Scientist: How does a nanobody grip a surface where prolines and leucines lie among acidic and polar side chains? It has to cover the greasy parts without stranding groups that need water or a hydrogen bond. That is the problem at this site on a bacterial SUI1 domain-containing protein.

The target is: MSKNKKNRDGVVFSTNPDFEYDYQQDETIATLPPQQQDLRVQLDKKARGGKKVTLITGFVGQDEDLQTLGKTLKNKCGVGGSAKDNEIMIQGDFRDKVMQVLLDLGYKAKKAGG

The starting nanobody is: QVQLQESGGGLVQPGGSLRLSCAASGFTAKRDIDSWVRQAPGEGREWVSSIYGDGSRTYYADSVKGRFTIARDNVKNTLYLLMDSLKSDDTAVYYCARYDFNSDGVSLSWGQGTQVTVSS

Modelled complex:
Amino acid sequence: MSKNKKNRDGVVFSTNPDFEYDYQQDETIATLPPQQQDLRVQLDKKARGGKKVTLITGFVGQDEDLQTLGKTLKNKCGVGGSAKDNEIMIQGDFRDKVMQVLLDLGYKAKKAGG
Amino acid sequence: QVQLQESGGGLVQPGGSLRLSCAASGFTAKRDIDSWVRQAPGEGREWVSSIYGDGSRTYYADSVKGRFTIARDNVKNTLYLLMDSLKSDDTAVYYCARYDFNSDGVSLSWGQGTQVTVSS
């Protein structure tokens, strides 16, 4: 029924179409430009018998674009990992390398936690 | 690898207008994101605006909303930044950039920049 529940305030007759383009339509989640993302990079230490992972969170966008970014991070770090559910996991402690790659690509990113 | 070249910079008075262009080599994919980024003397780079390769969505930094308009012409493979109500704070080198999202990963390409100077 209501496809507009995420944008319920957004339908306005306008003589300025540029204003309508500034408001996101709610059909699919659009991948934000890197400079509009607010990524967090942290070490996940869940299990001492398990492996350390670097976790990247805060991505807003389509899963295909998340997986593409994840592929870049895995390749630059030389390790395995996964990308799903708006998160990327990189095997090992690669927080500094991941930060370097993200900032070089123009993402807003910060280290989070310890 | 796309090549990007900006043009259209110059000297304008406060309150004036200017149109920047960015010519791209090759085709623009629907999922590419093209951006304008500027750098004032002695400052870091500041993102200004972005547009999807198909023109479907636009984004603006708060400092330029209502004054700048990003646009593209996919027949000419050209990105534009229409700048109105220019202020001295807009003085910078303006770069265009393209984020390519493809099966091999994310890549970022930059132009060489064009100078905009807003001075009375």
């Amino acid at each position: 029924m209501s496809k507009n529940k995420k944008n319920r305030d957004g339908v306005v007759f306008s003589t300025n179409p540029d204003f309508e383009y500034d408001y996101q339509q709610d059909e699919t989640i659009a991948t934000l430009p890197p400079q509009q993302q607010d990524l967090r990079v942290q070490l996940d230490k869940k299990a001492r018998g398990g492996k350390k992972v670097t976790l990247i969170t805060g991505f807003v966008g389509q899963d295909e674009d998340l997986q593409t970014l994840g592929k870049t991070l895995k390749n630059k770090c030389g390790v395995g990992g996964s990308a799903k559910d708006n998160e990327i996991m990189i095997q090992g402690d690669f927080r500094d390398k991941v930060m370097q790659v993200l900032l070089d690509l123009g993402y807003k990113a910060k280290k989070a936690g310890g | 690898q796309v090549q990007l070249q900006e043009s259209g910079g110059g000297l304008v008075q406060p309150g004036g207008s200017l149109r920047l262009s960015c010519a791209a080599s090759g085709f623009t994919a629907k999922r590419d994101i093209d951006s304008w980024v500027r750098q004032a003397p002695g400052e870091g780079r500041e993102w200004v605006s972005s547009i999807y390769g198909d023109g479907s969505r636009t984004y603006y930094a708060d400092s330029v909303k209502g004054r700048f308009t990003i646009a593209r012409d996919n027949v000419k493979n050209t990105l534009y930044l229409l700048m109105d109500s220019l202020k001295s704070d807009d003085t910078a080198v303006y770069y265009c950039a393209r984020y390519d999202f493809n099966s091999d990963g994310v890549s970022l390409s930059w132009g060489q920049g064009t100078q905009v100077t807003v001075s009375s």

Colleague: Every effect on binding here comes from a computed assessment of a modelled structure, not from an experiment. Numbering runs sequentially along each chain, with no antibody scheme. Mutations are always in the binder, and each variant is compared with its parent, the best design so far.

Scientist: What happens with S50→V/G105→H, in CDR2 and CDR3?

Colleague: Predicted affinity decreases. In the parent, S50 rests against target P33, while G105 skims target T68, K71 and T72. Larger side chains may crowd these spots, but the variant cannot be placed reliably, so the cause is uncertain.

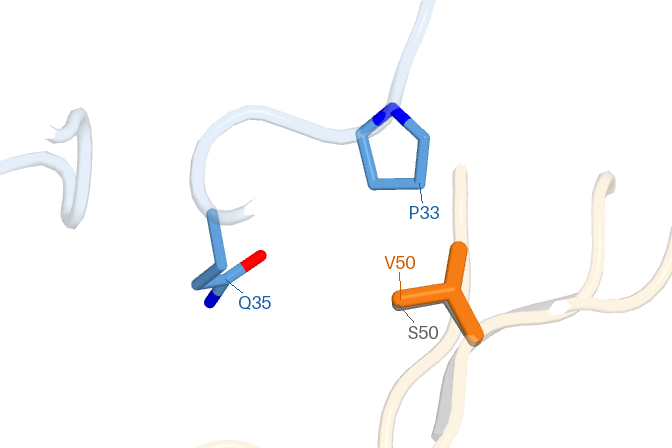
S50→V overlaid on the parent's pose near target P33 and Q35, with the old side chain gray, the new one orange and target residues blue. Here and below, any dashes link polar atoms that lie close in one sampled model; the discussion ignores those that don't recur across predictions.

Scientist: And N102→T/D104→E, both in CDR3?

Colleague: Predicted affinity is about the same, so the parent stays. Before and after, position 102 only grazes target T68, and position 104 grazes target K71 and N75. The binder shifts and its F101 gains contact with target T68, without evident benefit.

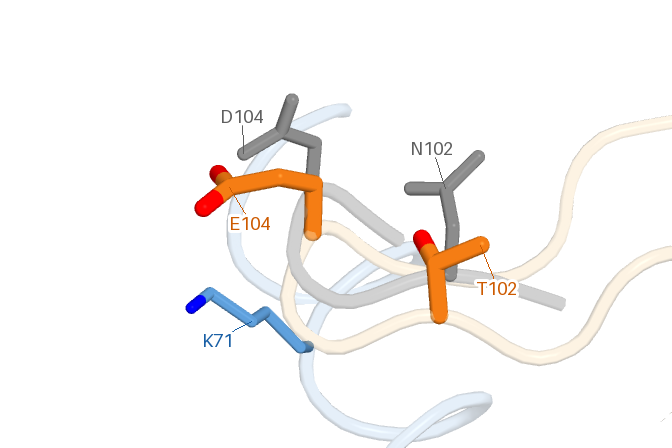
N102→T/D104→E, shown with target K71.

Scientist: What about T58→I in CDR2 with Y99→K in CDR3?

Colleague: That pair is expected to hurt badly. T58 has no stable contact, but Y99 lies against target P34 and L105 and hydrogen-bonds to target Q35 and the L105 backbone. Trading that ring for a flexible, charged chain is the likelier cause, though there is no trustworthy pose to confirm it.

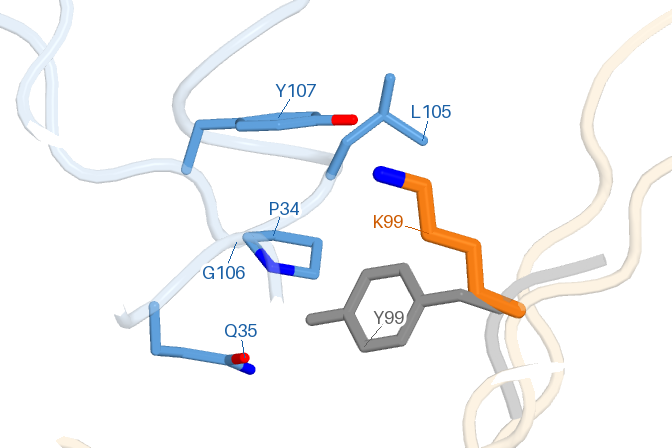
Y99→K overlaid on the parent's pose, with target P34, Q35, L105 and Y107.

Scientist: How does N102→G/S107→T fare in CDR3?

Colleague: It outperforms the parent in silico, and both mutations carry forward. Position 102 still just brushes target T68, and position 107 makes no lasting contact. As the binder shifts, its F101 meets target T68 and its Y99 stops leaning on target L105. Glycine may let the loop settle differently, but the contacts don't explain the gain.

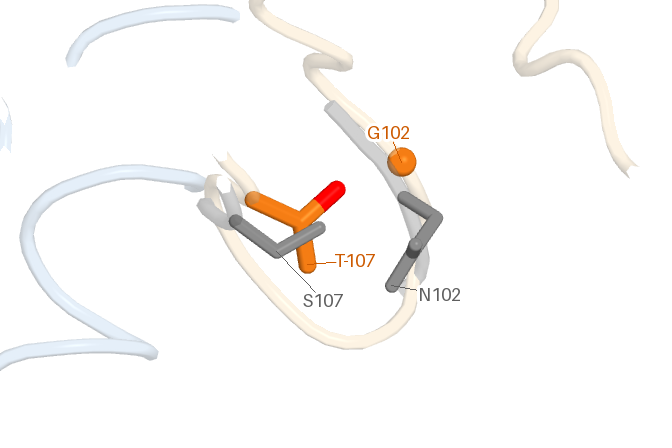
N102→G/S107→T, with no target residue near enough to draw.

Scientist: What does Y99→H do alone?

Colleague: Predicted affinity increases greatly, making this the new parent. Histidine keeps the contact with target P34 and the hydrogen bond to the target L105 backbone, while giving up tyrosine's interactions with target Q35. The pose adjusts, bringing binder R31 against target D65. I infer that a smaller polar ring fits here more comfortably while still satisfying the backbone.

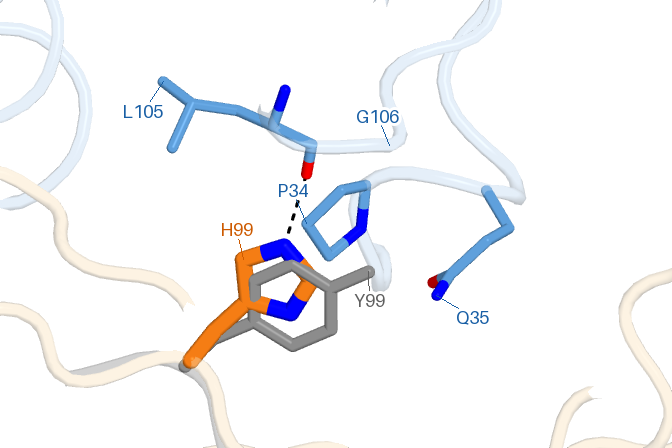
Y99→H among target P34, Q35, L105 and G106.

Scientist: Take S35→L/R57→W, in CDR1 and CDR2.

Colleague: It underperforms by a wide margin in silico. Binder S35 hydrogen-bonds to target Q35, which a leucine side chain cannot do; it touches target P34 instead. R57 lies against target A30, whereas tryptophan finds no steady partner. Binder H99 also trades its bond to the target L105 backbone for one to Y107. Any of these changes could contribute.

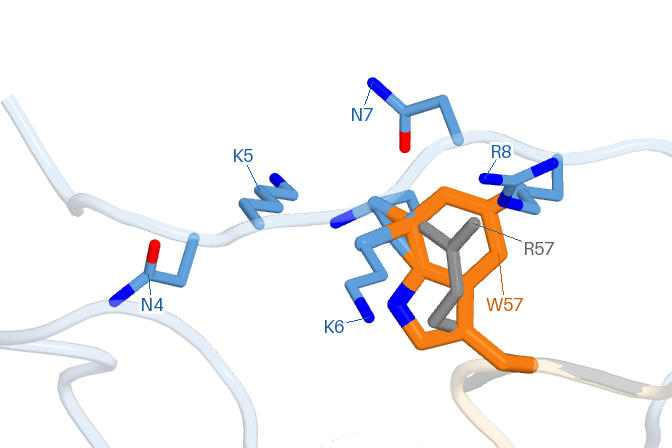
R57→W, with the parent overlaid on the new pose near target N4 through R8.

Scientist: And Y59→H in CDR2 with G105→D?

Colleague: Predicted affinity decreases sharply. Histidine still meets target P33, as tyrosine does, while aspartate presses on target T72, which glycine hardly reaches. The binder moves, and its R31 turns toward target E64. The smaller ring may cover the proline less well, or the added side chain may displace CDR3.

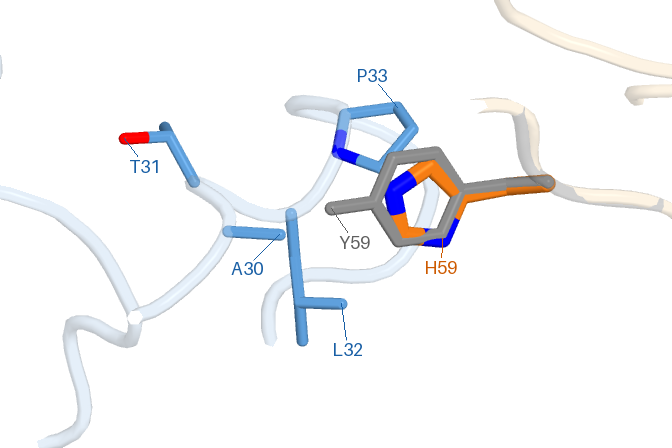
Y59→H, with the parent overlaid on the new pose beside target A30 through P33.

Scientist: What comes of L108→Y in CDR3?

Colleague: It is expected to hurt. Leucine sits against target L105; tyrosine keeps that contact and extends to target G106. Elsewhere, binder R31 exchanges packing on target D65 for a salt bridge to E64. The loss has no obvious source, though leucine may simply nest against leucine better than a rigid phenol does.

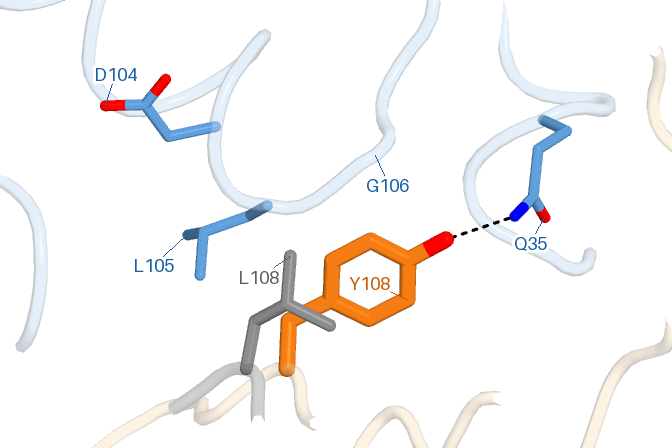
L108→Y with target Q35, D104, L105 and G106.

Scientist: How about I33→L in CDR1 with G105→R?

Colleague: The variant underperforms in silico. Either residue at binder position 33 touches target P33, and the arginine only skims target T68 and T72. The pose changes, however, and binder F101 leaves target D65 and T68 for P34. That rearrangement may be the cost, and either mutation could drive it.

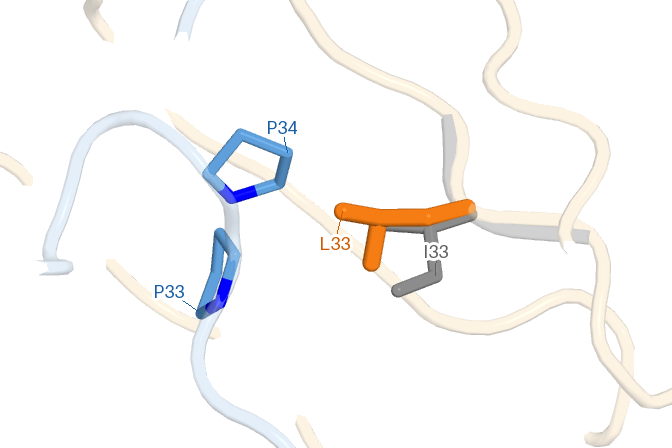
I33→L, with the parent overlaid on the new pose at target P33 and P34.

Scientist: What about Y52→H/F101→T, in CDR2 and CDR3?

Colleague: Predicted affinity barely moves, and the parent is retained. Histidine preserves tyrosine's contact with target A30 and its hydrogen bond to the target T31 backbone. Threonine scarcely reaches target D65 and T68, which phenylalanine covers. New contacts, including binder R31 with target E64 and binder Y59 with target Q36, may compensate.

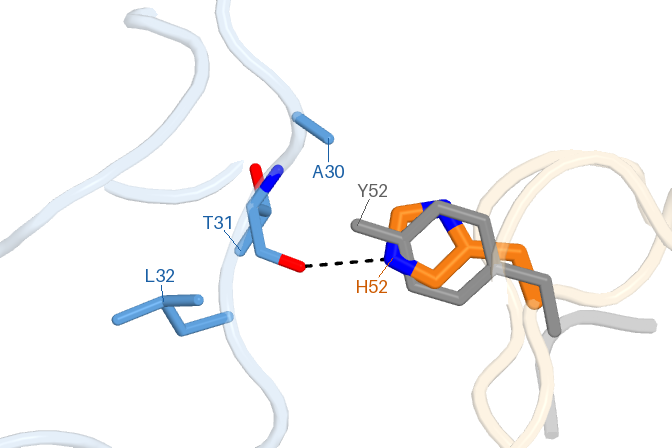
Y52→H beside target A30, T31 and L32.

Scientist: And G102→H by itself?

Colleague: It is expected to make little difference, so glycine stays. A glancing contact with target T68 becomes a hydrogen bond from the binder's backbone. Such a bond can merely replace one to water, which may be why nothing is gained.

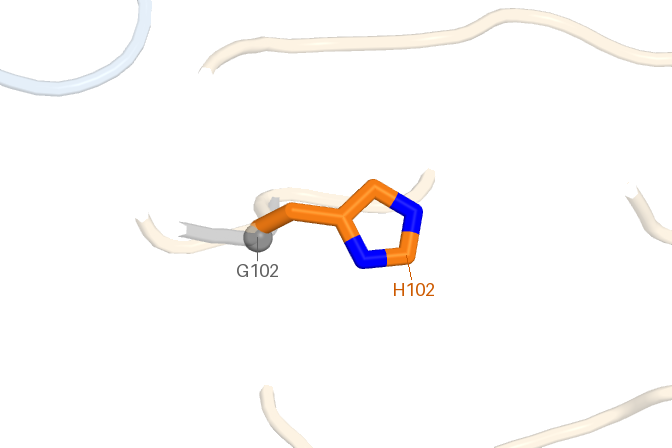
G102→H, with no target residue within drawing range.

Scientist: What does H99→Y/S103→P do in CDR3?

Colleague: There is a large decrease in predicted affinity. Tyrosine regains its hydrogen bond to target Q35, and proline keeps serine's backbone bond to target K71, although the pose shifts. The earlier single mutation already favors histidine over tyrosine, so extra contacts need not mean a better fit. Proline's stiffness may add a penalty of its own.

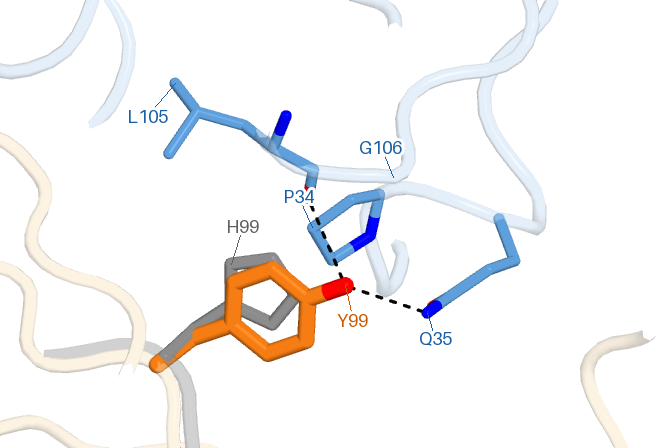
H99→Y among target P34, Q35, L105 and G106.

Scientist: How does Y59→K/F101→V compare?

Colleague: It underperforms severely in silico. The pose moves, yet position 59 still touches target P33, and position 101 still touches target D65 and T68. Since threonine at 101 is tolerated in another pairing, I suspect the lysine, which lacks a flat face to lay against proline. This pair cannot prove that.

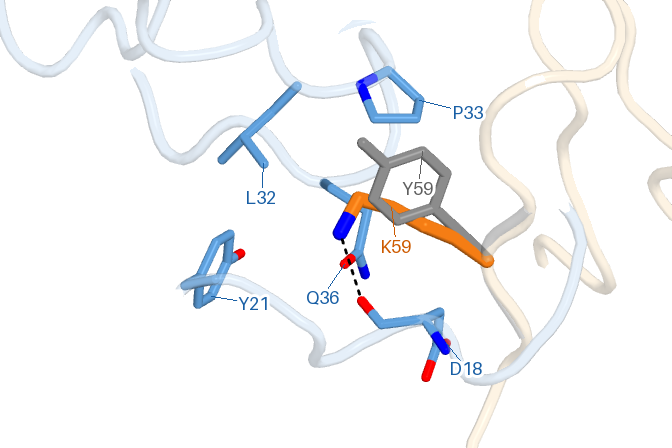
Y59→K, with the parent overlaid on the new pose near target L32, P33 and Q36.

Scientist: And S103→N/V106→A in CDR3?

Colleague: These are expected to hurt a great deal. The backbone bonds to target K71 and T72 both survive. But valine contacts target T68, L69 and L105, while alanine reaches only L69. Leaving that largely hydrophobic patch underfilled is a plausible cause, though asparagine may contribute.

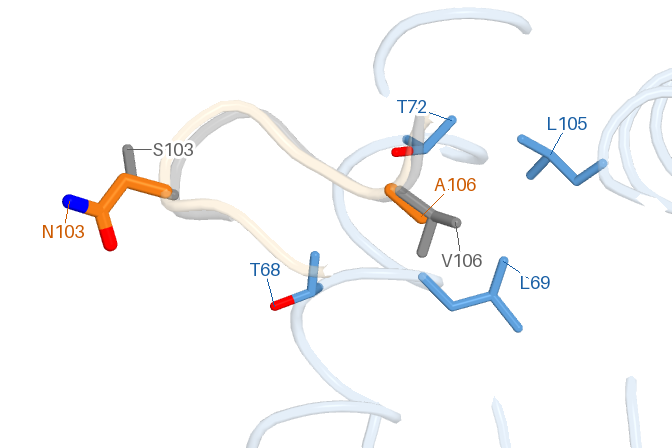
S103→N/V106→A, with the parent overlaid on the new pose at target T68, L69, T72 and L105.

Scientist: What happens with Y52→T/V106→L?

Colleague: Predicted affinity increases, and this becomes the parent. Threonine gives up tyrosine's hold on target A30 and T31. Leucine keeps the backbone bond to target T72 and the contact with L105, exchanging target T68 and L69 for Y107. Binder R31 also engages target E64 through a salt bridge and a hydrogen bond to its backbone. Leucine's longer reach may suit the patch, but neither mutation is tested alone.

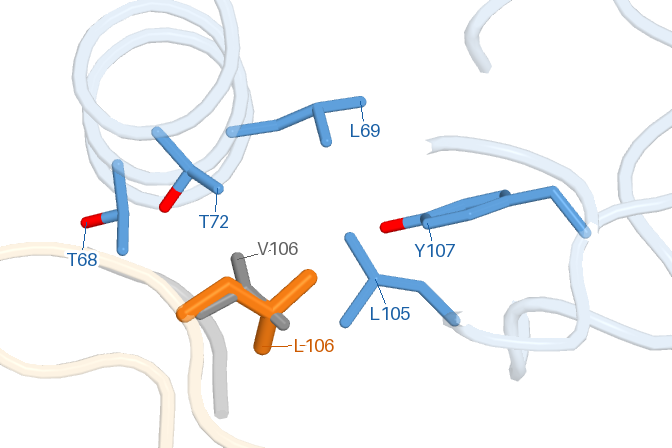
V106→L with target T68, L69, T72, L105 and Y107.

Scientist: What about R31→H in CDR1 with H99→F?

Colleague: Predicted affinity decreases steeply. Arginine forms salt bridges with target E64 and D65 and a hydrogen bond to T68; the shorter, mostly neutral histidine engages only D65. Phenylalanine lies against target P34, L105 and Y107, but its ring cannot hydrogen-bond to the L105 backbone. Both polar losses could matter.

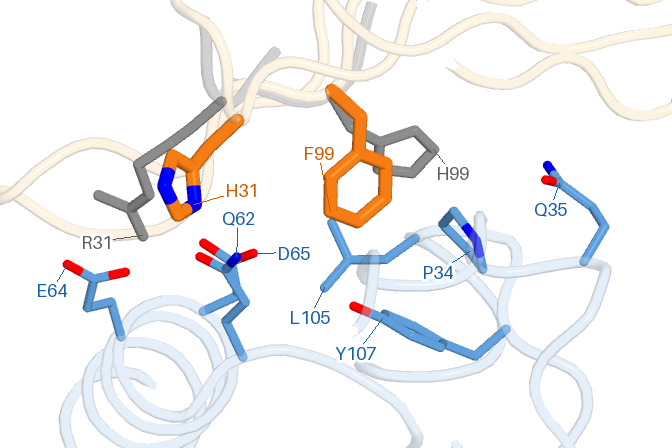
R31→H/H99→F with target P34, E64, D65, L105 and Y107.

Scientist: Which design ranks highest overall?

Colleague: The one carrying Y52→T/Y99→H/N102→G/V106→L/S107→T. It far outperforms the start in silico, and its interface is modelled with confidence.

Its sequence is: QVQLQESGGGLVQPGGSLRLSCAASGFTAKRDIDSWVRQAPGEGREWVSSITGDGSRTYYADSVKGRFTIARDNVKNTLYLLMDSLKSDDTAVYYCARHDFGSDGLTLSWGQGTQVTVSS

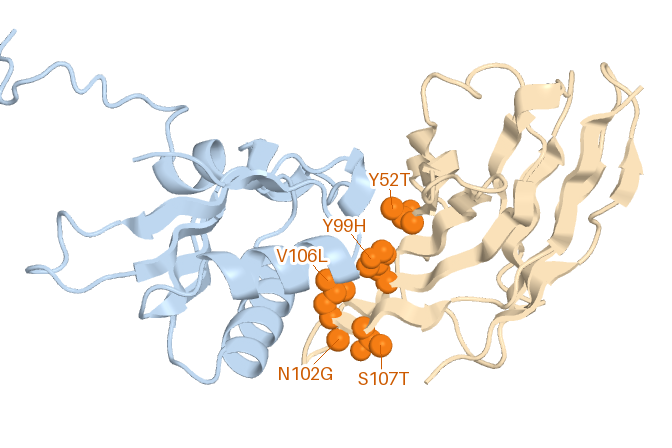
The final complex, with the target pale blue, the binder pale orange and side chains that differ from the start as orange spheres.

Scientist: So what does this target want from a binder?

Colleague: Most clearly, the predictions favor histidine at binder position 99, a compact ring that touches target P34 and hydrogen-bonds to the target L105 backbone. They also favor aliphatic side chains around target L105, with leucine at binder positions 106 and 108.

Paired mutations suggest, less firmly, keeping arginine at 31 for target E64 and D65, tyrosine at 59 over target P33, and small residues at binder positions 35, 50 and 105. Binder I33, R57 and framework W47 complete the cover of the target stretch from A30 to Q36, while the CDR3 backbone bonds to target K71 and T72. Binder positions 52 and 102 appear more permissive.

The predictions disfavor tyrosine at 99 or 108. With the caution due to paired changes, they also argue against lysine or phenylalanine at 99, alanine at 106, and replacing binder R31, Y59 or G105.